Client: The target is carboxyvinyl-carboxyphosphonate phosphorylmutase from Chitinophagaceae, possibly a single domain of it: MNNYEIFLQLHQQPTPFIIANAWNVKSASRIEENGYKAIATSSSAIANSLGYEDGEKIPFSELLFVIRRISACTSIPLSVDLERGYTNDLAELNDNIRQLIEAGVVGINLEDAAVKTLAECGVKRISMAVFLYNATYKHLDTLVKKVNAEQSFTSLF

The starting antibody Fv, numbered sequentially along each chain, is: VH: EVQLVESGGGLVQPGGSLRLSCVASGLTSIFYIMSWVRQAPGKGLEWVSAILMIAGVTYYSDSVKGRFTISRDSSMNTLYLQMDSLRVEDTAVYFCARDKDPESGEIFFPLSYFLYWGQGTLVTVSS VL: QSVVTQPPSVSAAPGQKVTISCSGGSFGVSLLALSWYQQLPGTAPKLLIYDVNKRASGIPDRFSGSKSGTSATLDITGLQTGDEADYYCGTVDFNRKTYVFGGGTKLTVL

Consultant: Every structure and binding effect here is a computed prediction, not a measurement.

Client: Does the candidate with VH I54R, VL S30A and VL F94M improve recognition of the target?

Consultant: No, predicted recognition worsens greatly, and no reliable pose emerges. In the reference, our best design so far, VH I54 packs on target L93 and I97, VL S30 hydrogen-bonds to target E5, and VL F94 lies against target N2, Y4 and E5. Burying a charge, deleting a hydroxyl or losing the ring could each hurt.

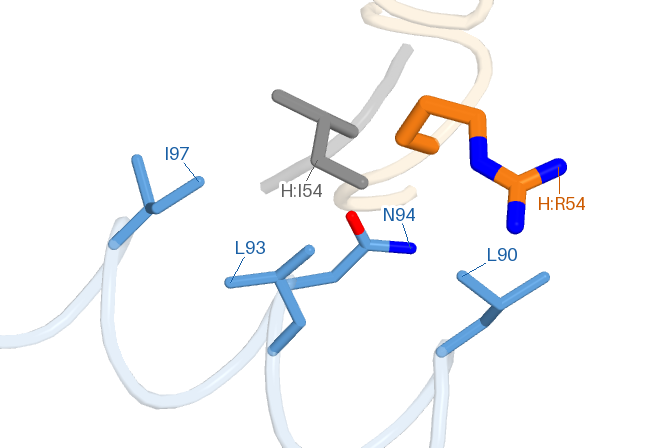
VH I54R near target L90, L93, N94 and I97, with the old side chain gray, the new one orange and target residues blue. Each close-up shows one of several predicted models, with close polar atoms joined by dashes; the description keeps to bonds found in a majority of the models.

Client: Choose a label for VH L52M, VH F109Y and VL F94H together: beneficial, detrimental or neutral.

Consultant: Strongly detrimental in the prediction, with no trustworthy pose. VH L52 only grazes the target, but VH F109 packs among target I97, I101, V106 and G107. A hydroxyl may suit that greasy site poorly, though the more polar ring at VL 94 could also contribute.

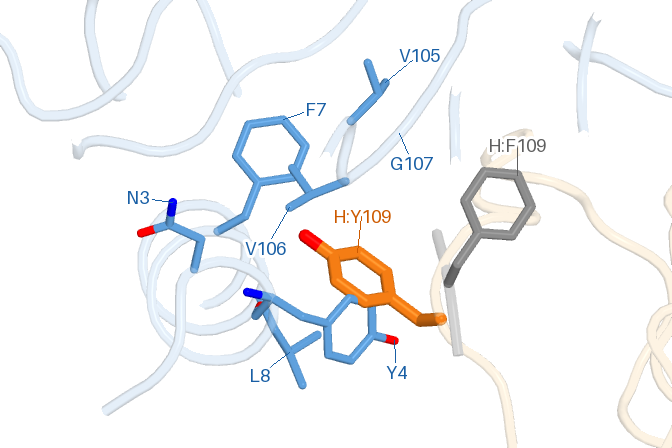
VH F109Y, laid onto the earlier design's pose, near target Y4, L8, V105 and V106.

Client: Judge VH F109H alone: does binding drop?

Consultant: Yes, predicted binding drops, and the pose is uncertain. Histidine could still make the main-chain hydrogen bond to target V106, so I infer that the smaller, polar ring is a poor substitute against these hydrophobic residues.

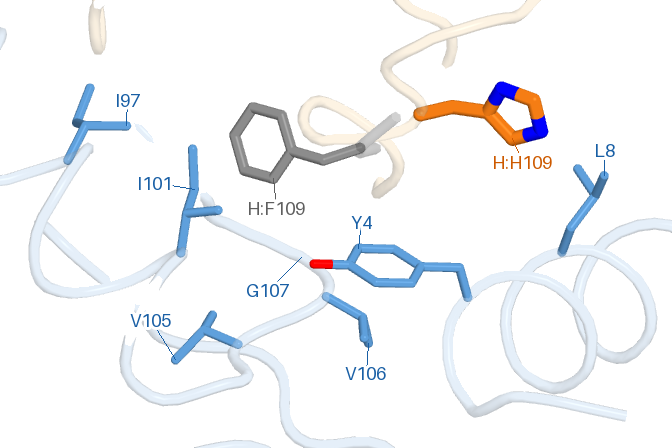
VH F109H near target I97, I101, V106 and G107.

Client: Is binding gained or reduced with VH V57I, VH G105N and VL L32V?

Consultant: Gained, by prediction, and this becomes the reference. VH I57 keeps target R98 and reaches I101. Where glycine only skimmed the surface, VH N105 pairs backbones with target L110 and hydrogen-bonds to the main chain of A113 and A114. VL V32 adds packing on target E5 and L8 to its contacts with Q9 and Q12. Any of these could help.

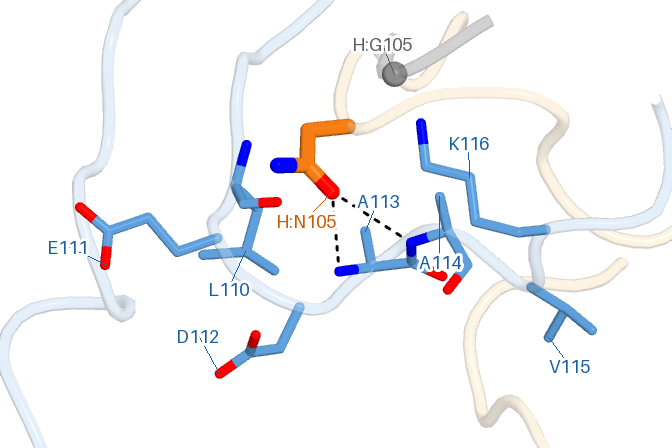
VH G105N beside the target loop from L110 to K116.

Client: Are VH I54N, VH E106D and VL F94Y a favourable combination?

Consultant: No, they are predicted to be very unfavourable. In the reference, VH I54 packs on target L93 and I97, VH E106 engages target F7, H11 and R125, and VL F94 covers target N2, Y4 and E5. Disturbing these separate patches together may be too much, but without a dependable pose I can't assign blame.

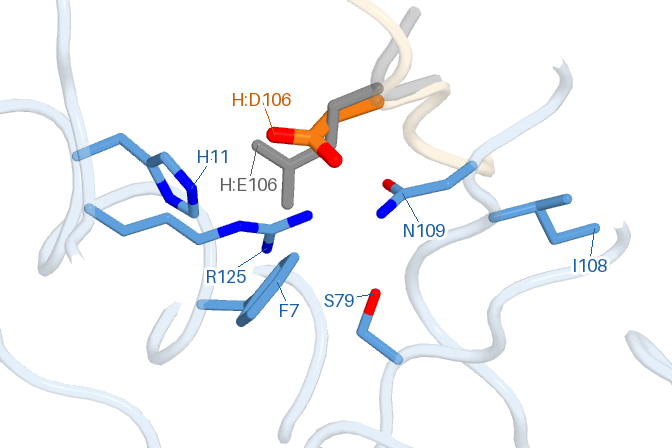
VH E106D near target F7, H11, N109 and R125.

Client: Does the candidate with VH A55D, VH P102M and VH F108Q lose affinity?

Consultant: Yes, much of the predicted affinity is lost, and no convincing pose remains. VH A55 sits against target R98, and VH F108 against target F7 and H11. Glutamine gives up that aromatic packing, while replacing VH P102, which hardly meets the target, may loosen CDR-H3.

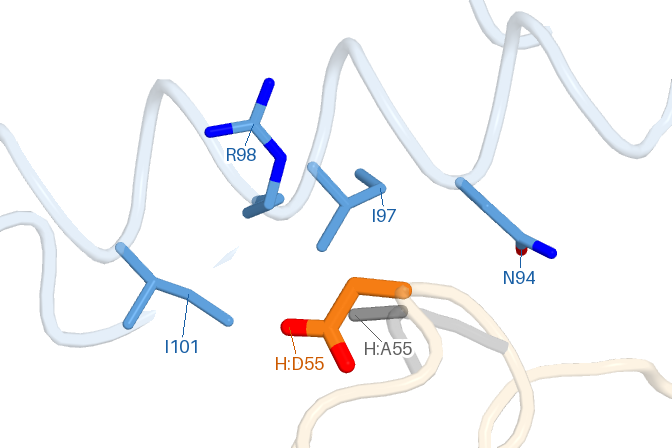
VH A55D near target N94, I97, R98 and I101.

Client: Does VL K97F improve recognition?

Consultant: No, predicted recognition is essentially unaffected, so the reference stays. The lysine has no lasting contact, whereas phenylalanine packs on target Y4. That added contact apparently counts for little here.

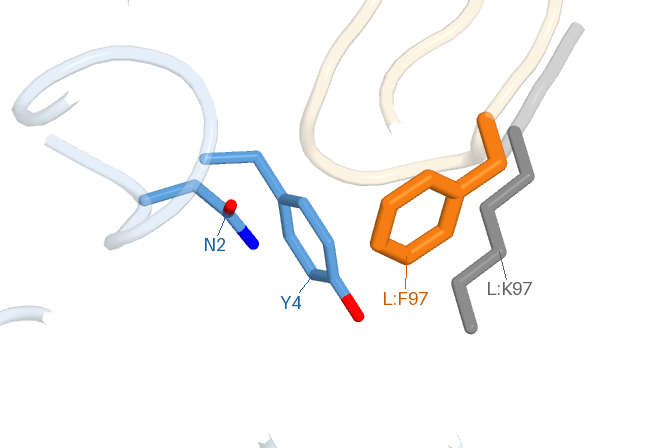
VL K97F near target N2 and Y4.

Client: Which label fits VH I57E, VH E103W and VH S104F?

Consultant: Detrimental, by a wide predicted margin. VH E57 trades packing on target R98 and I101 for a salt bridge to R98, but also approaches the like-charged target E102. VH W103 reaches target H11 and K124, while VH F104 makes little contact. VH N105 loses its backbone bond to target L110 and VH F109 leaves target I97, suggesting that the bulky rings displace the loop.

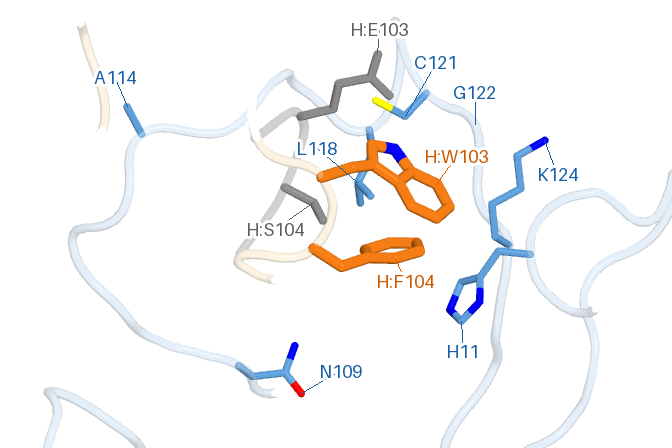
VH S104F and VH E103W near target H11, N109, L118 and K124.

Client: Does binding drop with VH E106D, VH P110G and VL K97F?

Consultant: No, predicted binding climbs, and all three mutations enter the reference. The shorter VH D106 keeps the salt bridge to target R125 and exchanges contacts with F7 and H11 for a hydrogen bond to N109. VH G110 largely releases target Y4, which VL F97 and VH F108 now contact. Since VL K97F alone is neutral, the gain probably needs one or both VH mutations, perhaps through repacking around target Y4.

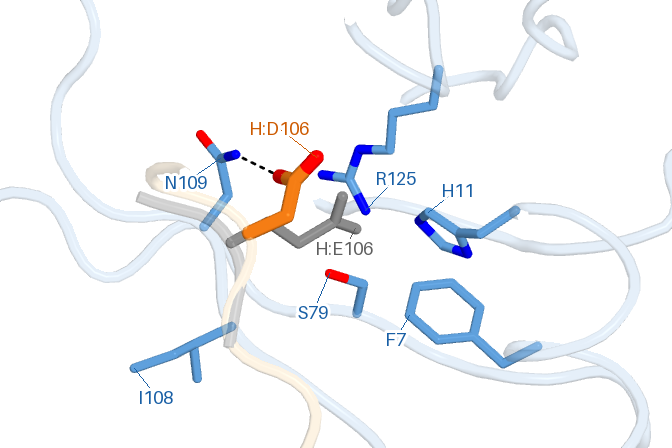
VH E106D near target H11, I108, N109 and R125.

Client: Is binding gained or reduced with VH I30V, VL S30N and VL V32D?

Consultant: Sharply reduced in the prediction. VH V30 picks up target L90, and VL N30 preserves the hydrogen bond to target E5. VL D32 hydrogen-bonds to target Q9 but abandons valine's packing on E5, L8 and Q9. I suspect that loss, along with placing an acid near target E5, though the mutation isn't isolated.

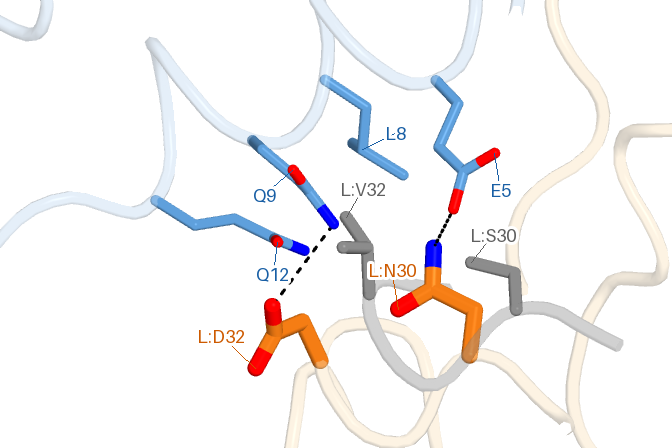
VL V32D and VL S30N near target E5, L8, Q9 and Q12.

Client: Would you call VH A55M, VH F108V and VH F109Y favourable?

Consultant: No, the prediction is highly unfavourable, with no credible pose. Methionine may crowd target R98, where VH A55 fits. Valine removes the ring that VH F108 lays on target Y4 and F7, and tyrosine again brings a hydroxyl into the hydrophobic site of VH F109.

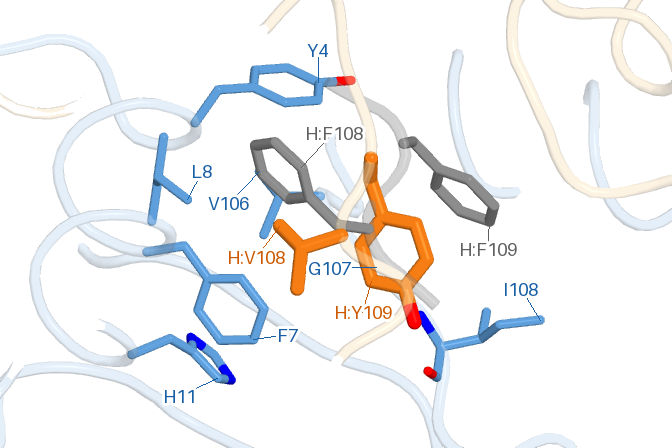
VH F109Y and VH F108V, laid onto the earlier design's pose, near target Y4, F7, L8 and V106.

Client: Does VL K54M cost affinity?

Consultant: No, predicted affinity is preserved, and the reference stands. The lysine lies near the like-charged target K124, while methionine makes no stable contact. Any repulsion it relieves is presumably weak.

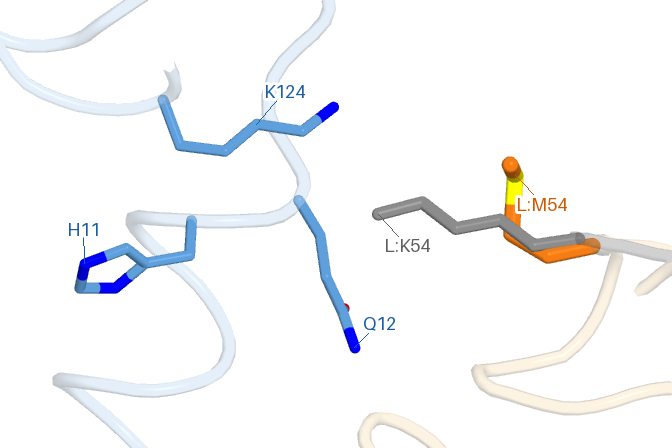
VL K54M near target H11, Q12 and K124.

Client: Do VH N105G, VH F108H and VH F114L improve recognition?

Consultant: No, predicted recognition is about the same, and none is kept. VH G105 loses packing on target L110 but retains the backbone bond, so asparagine seems dispensable here. VH H108 contacts target F7 and H11 instead of Y4 and F7, suggesting that another ring can serve. Neither residue at VH 114 has steady target contact.

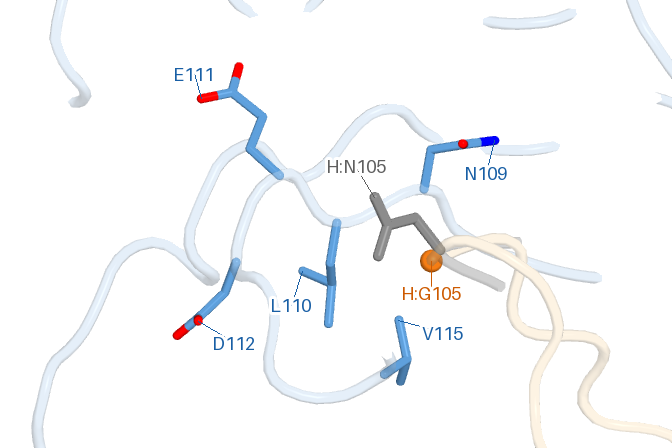
VH N105G near target N109, L110, E111 and D112.

Client: Is VH G56D beneficial, detrimental or neutral?

Consultant: Neutral, as modelled, so it isn't carried forward. Glycine only brushes target N94. Aspartate gives a backbone hydrogen bond to target R98 but no salt bridge, so its charge seems to go unused.

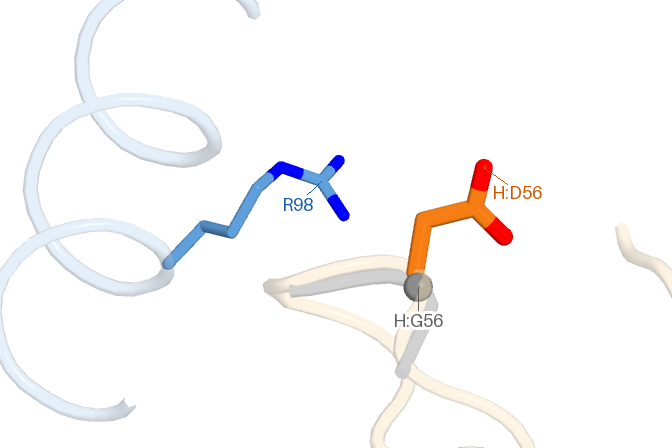
VH G56D beside target R98.

Client: Judge VH I54N on its own: does binding drop?

Consultant: No, it is predicted to climb, making this the reference. Isoleucine packs on target L93, N94 and I97, with a backbone bond to N94. Asparagine gives up L93, keeps the other packing and hydrogen-bonds to N94, plausibly a better match for this partly polar spot. VH N105 also gains contacts with target E111 and D112. The earlier setback involving VH I54N therefore probably reflects its companions or that background.

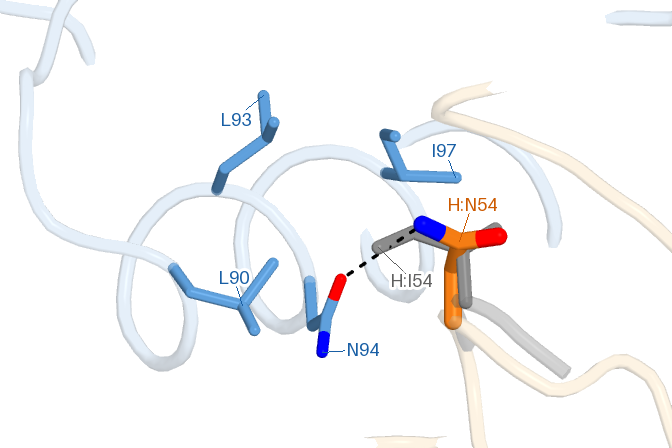
VH I54N near target L90, L93, N94 and I97.

Client: Is binding gained or reduced with VH F108A?

Consultant: Greatly reduced, according to the prediction. Phenylalanine packs on target Y4, F7 and L8, while alanine scarcely reaches target V106 and G107. With histidine tolerated, and glutamine and valine seen only in weaker combinations, a ring against this helix looks important.

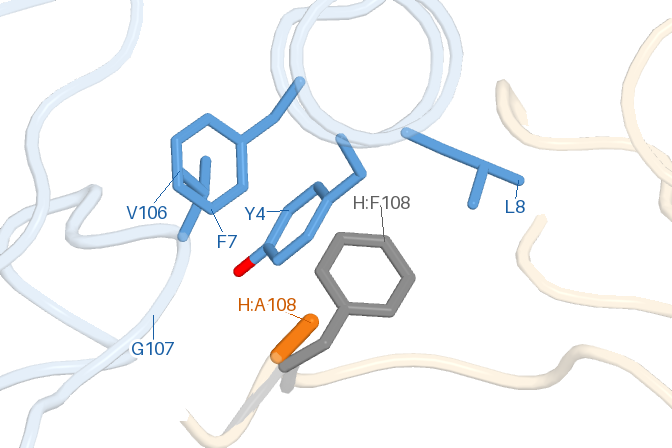
VH F108A near target Y4, F7, L8 and V106.

Client: Are VH D106G, VL S30T and VL F94Y favourable?

Consultant: No, they are predicted to be unfavourable. VH G106 forfeits the salt bridge to target R125 and the hydrogen bond to N109. VL T30 still bonds to target E5, and VL Y94 keeps its packing but loses the backbone bond to target N2. VH N54 also loses packing. The missing acid is a likely cause, although VL F94Y appears in an earlier weaker candidate too.

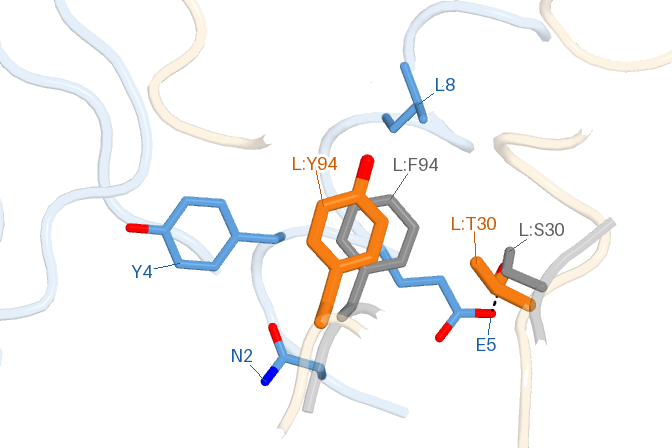
VL F94Y and VL S30T near target N2, Y4, E5 and L8.

Client: Which design is best overall?

Consultant: The one carrying VH I54N, V57I, G105N, E106D and P110G, with VL L32V and K97F. It is predicted to bind far better than the start, with a confidently modelled interface: VH: EVQLVESGGGLVQPGGSLRLSCVASGLTSIFYIMSWVRQAPGKGLEWVSAILMNAGITYYSDSVKGRFTISRDSSMNTLYLQMDSLRVEDTAVYFCARDKDPESNDIFFGLSYFLYWGQGTLVTVSS VL: QSVVTQPPSVSAAPGQKVTISCSGGSFGVSLVALSWYQQLPGTAPKLLIYDVNKRASGIPDRFSGSKSGTSATLDITGLQTGDEADYYCGTVDFNRFTYVFGGGTKLTVL

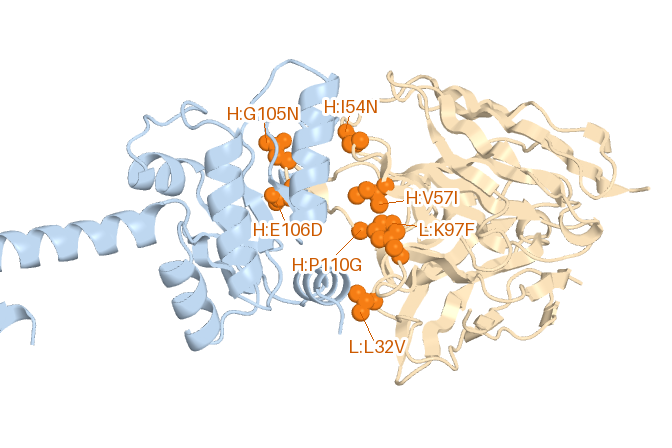
The whole final complex, with the target pale blue, the binder pale orange and side chains that differ from the start as orange spheres.

Client: What does this target want from a binder?

Consultant: The predictions favour a CDR-H3 that pairs its backbone with target V106, I108 and L110, through VH 109, 107 and 105. They favour phenylalanine at VH 109 against target I97 and I101, a ring at VH 108 against target Y4, F7 and L8, and an acid at VH 106 facing target R125.

Around that core, asparagine at VH 54 suits target N94. The best design also has alanine at VH 55, isoleucine at VH 57 on target I101, and VL S30, V32 and F94 along the target's first residues, though these choices aren't tested singly.

The clearest things to avoid are histidine at VH 109 and stripping the ring from VH 108. On evidence from combinations only, be wary of tyrosine at VH 109, bulky rings at VH 103 and 104, acids at VH 57 or VL 32, and replacing VL F94.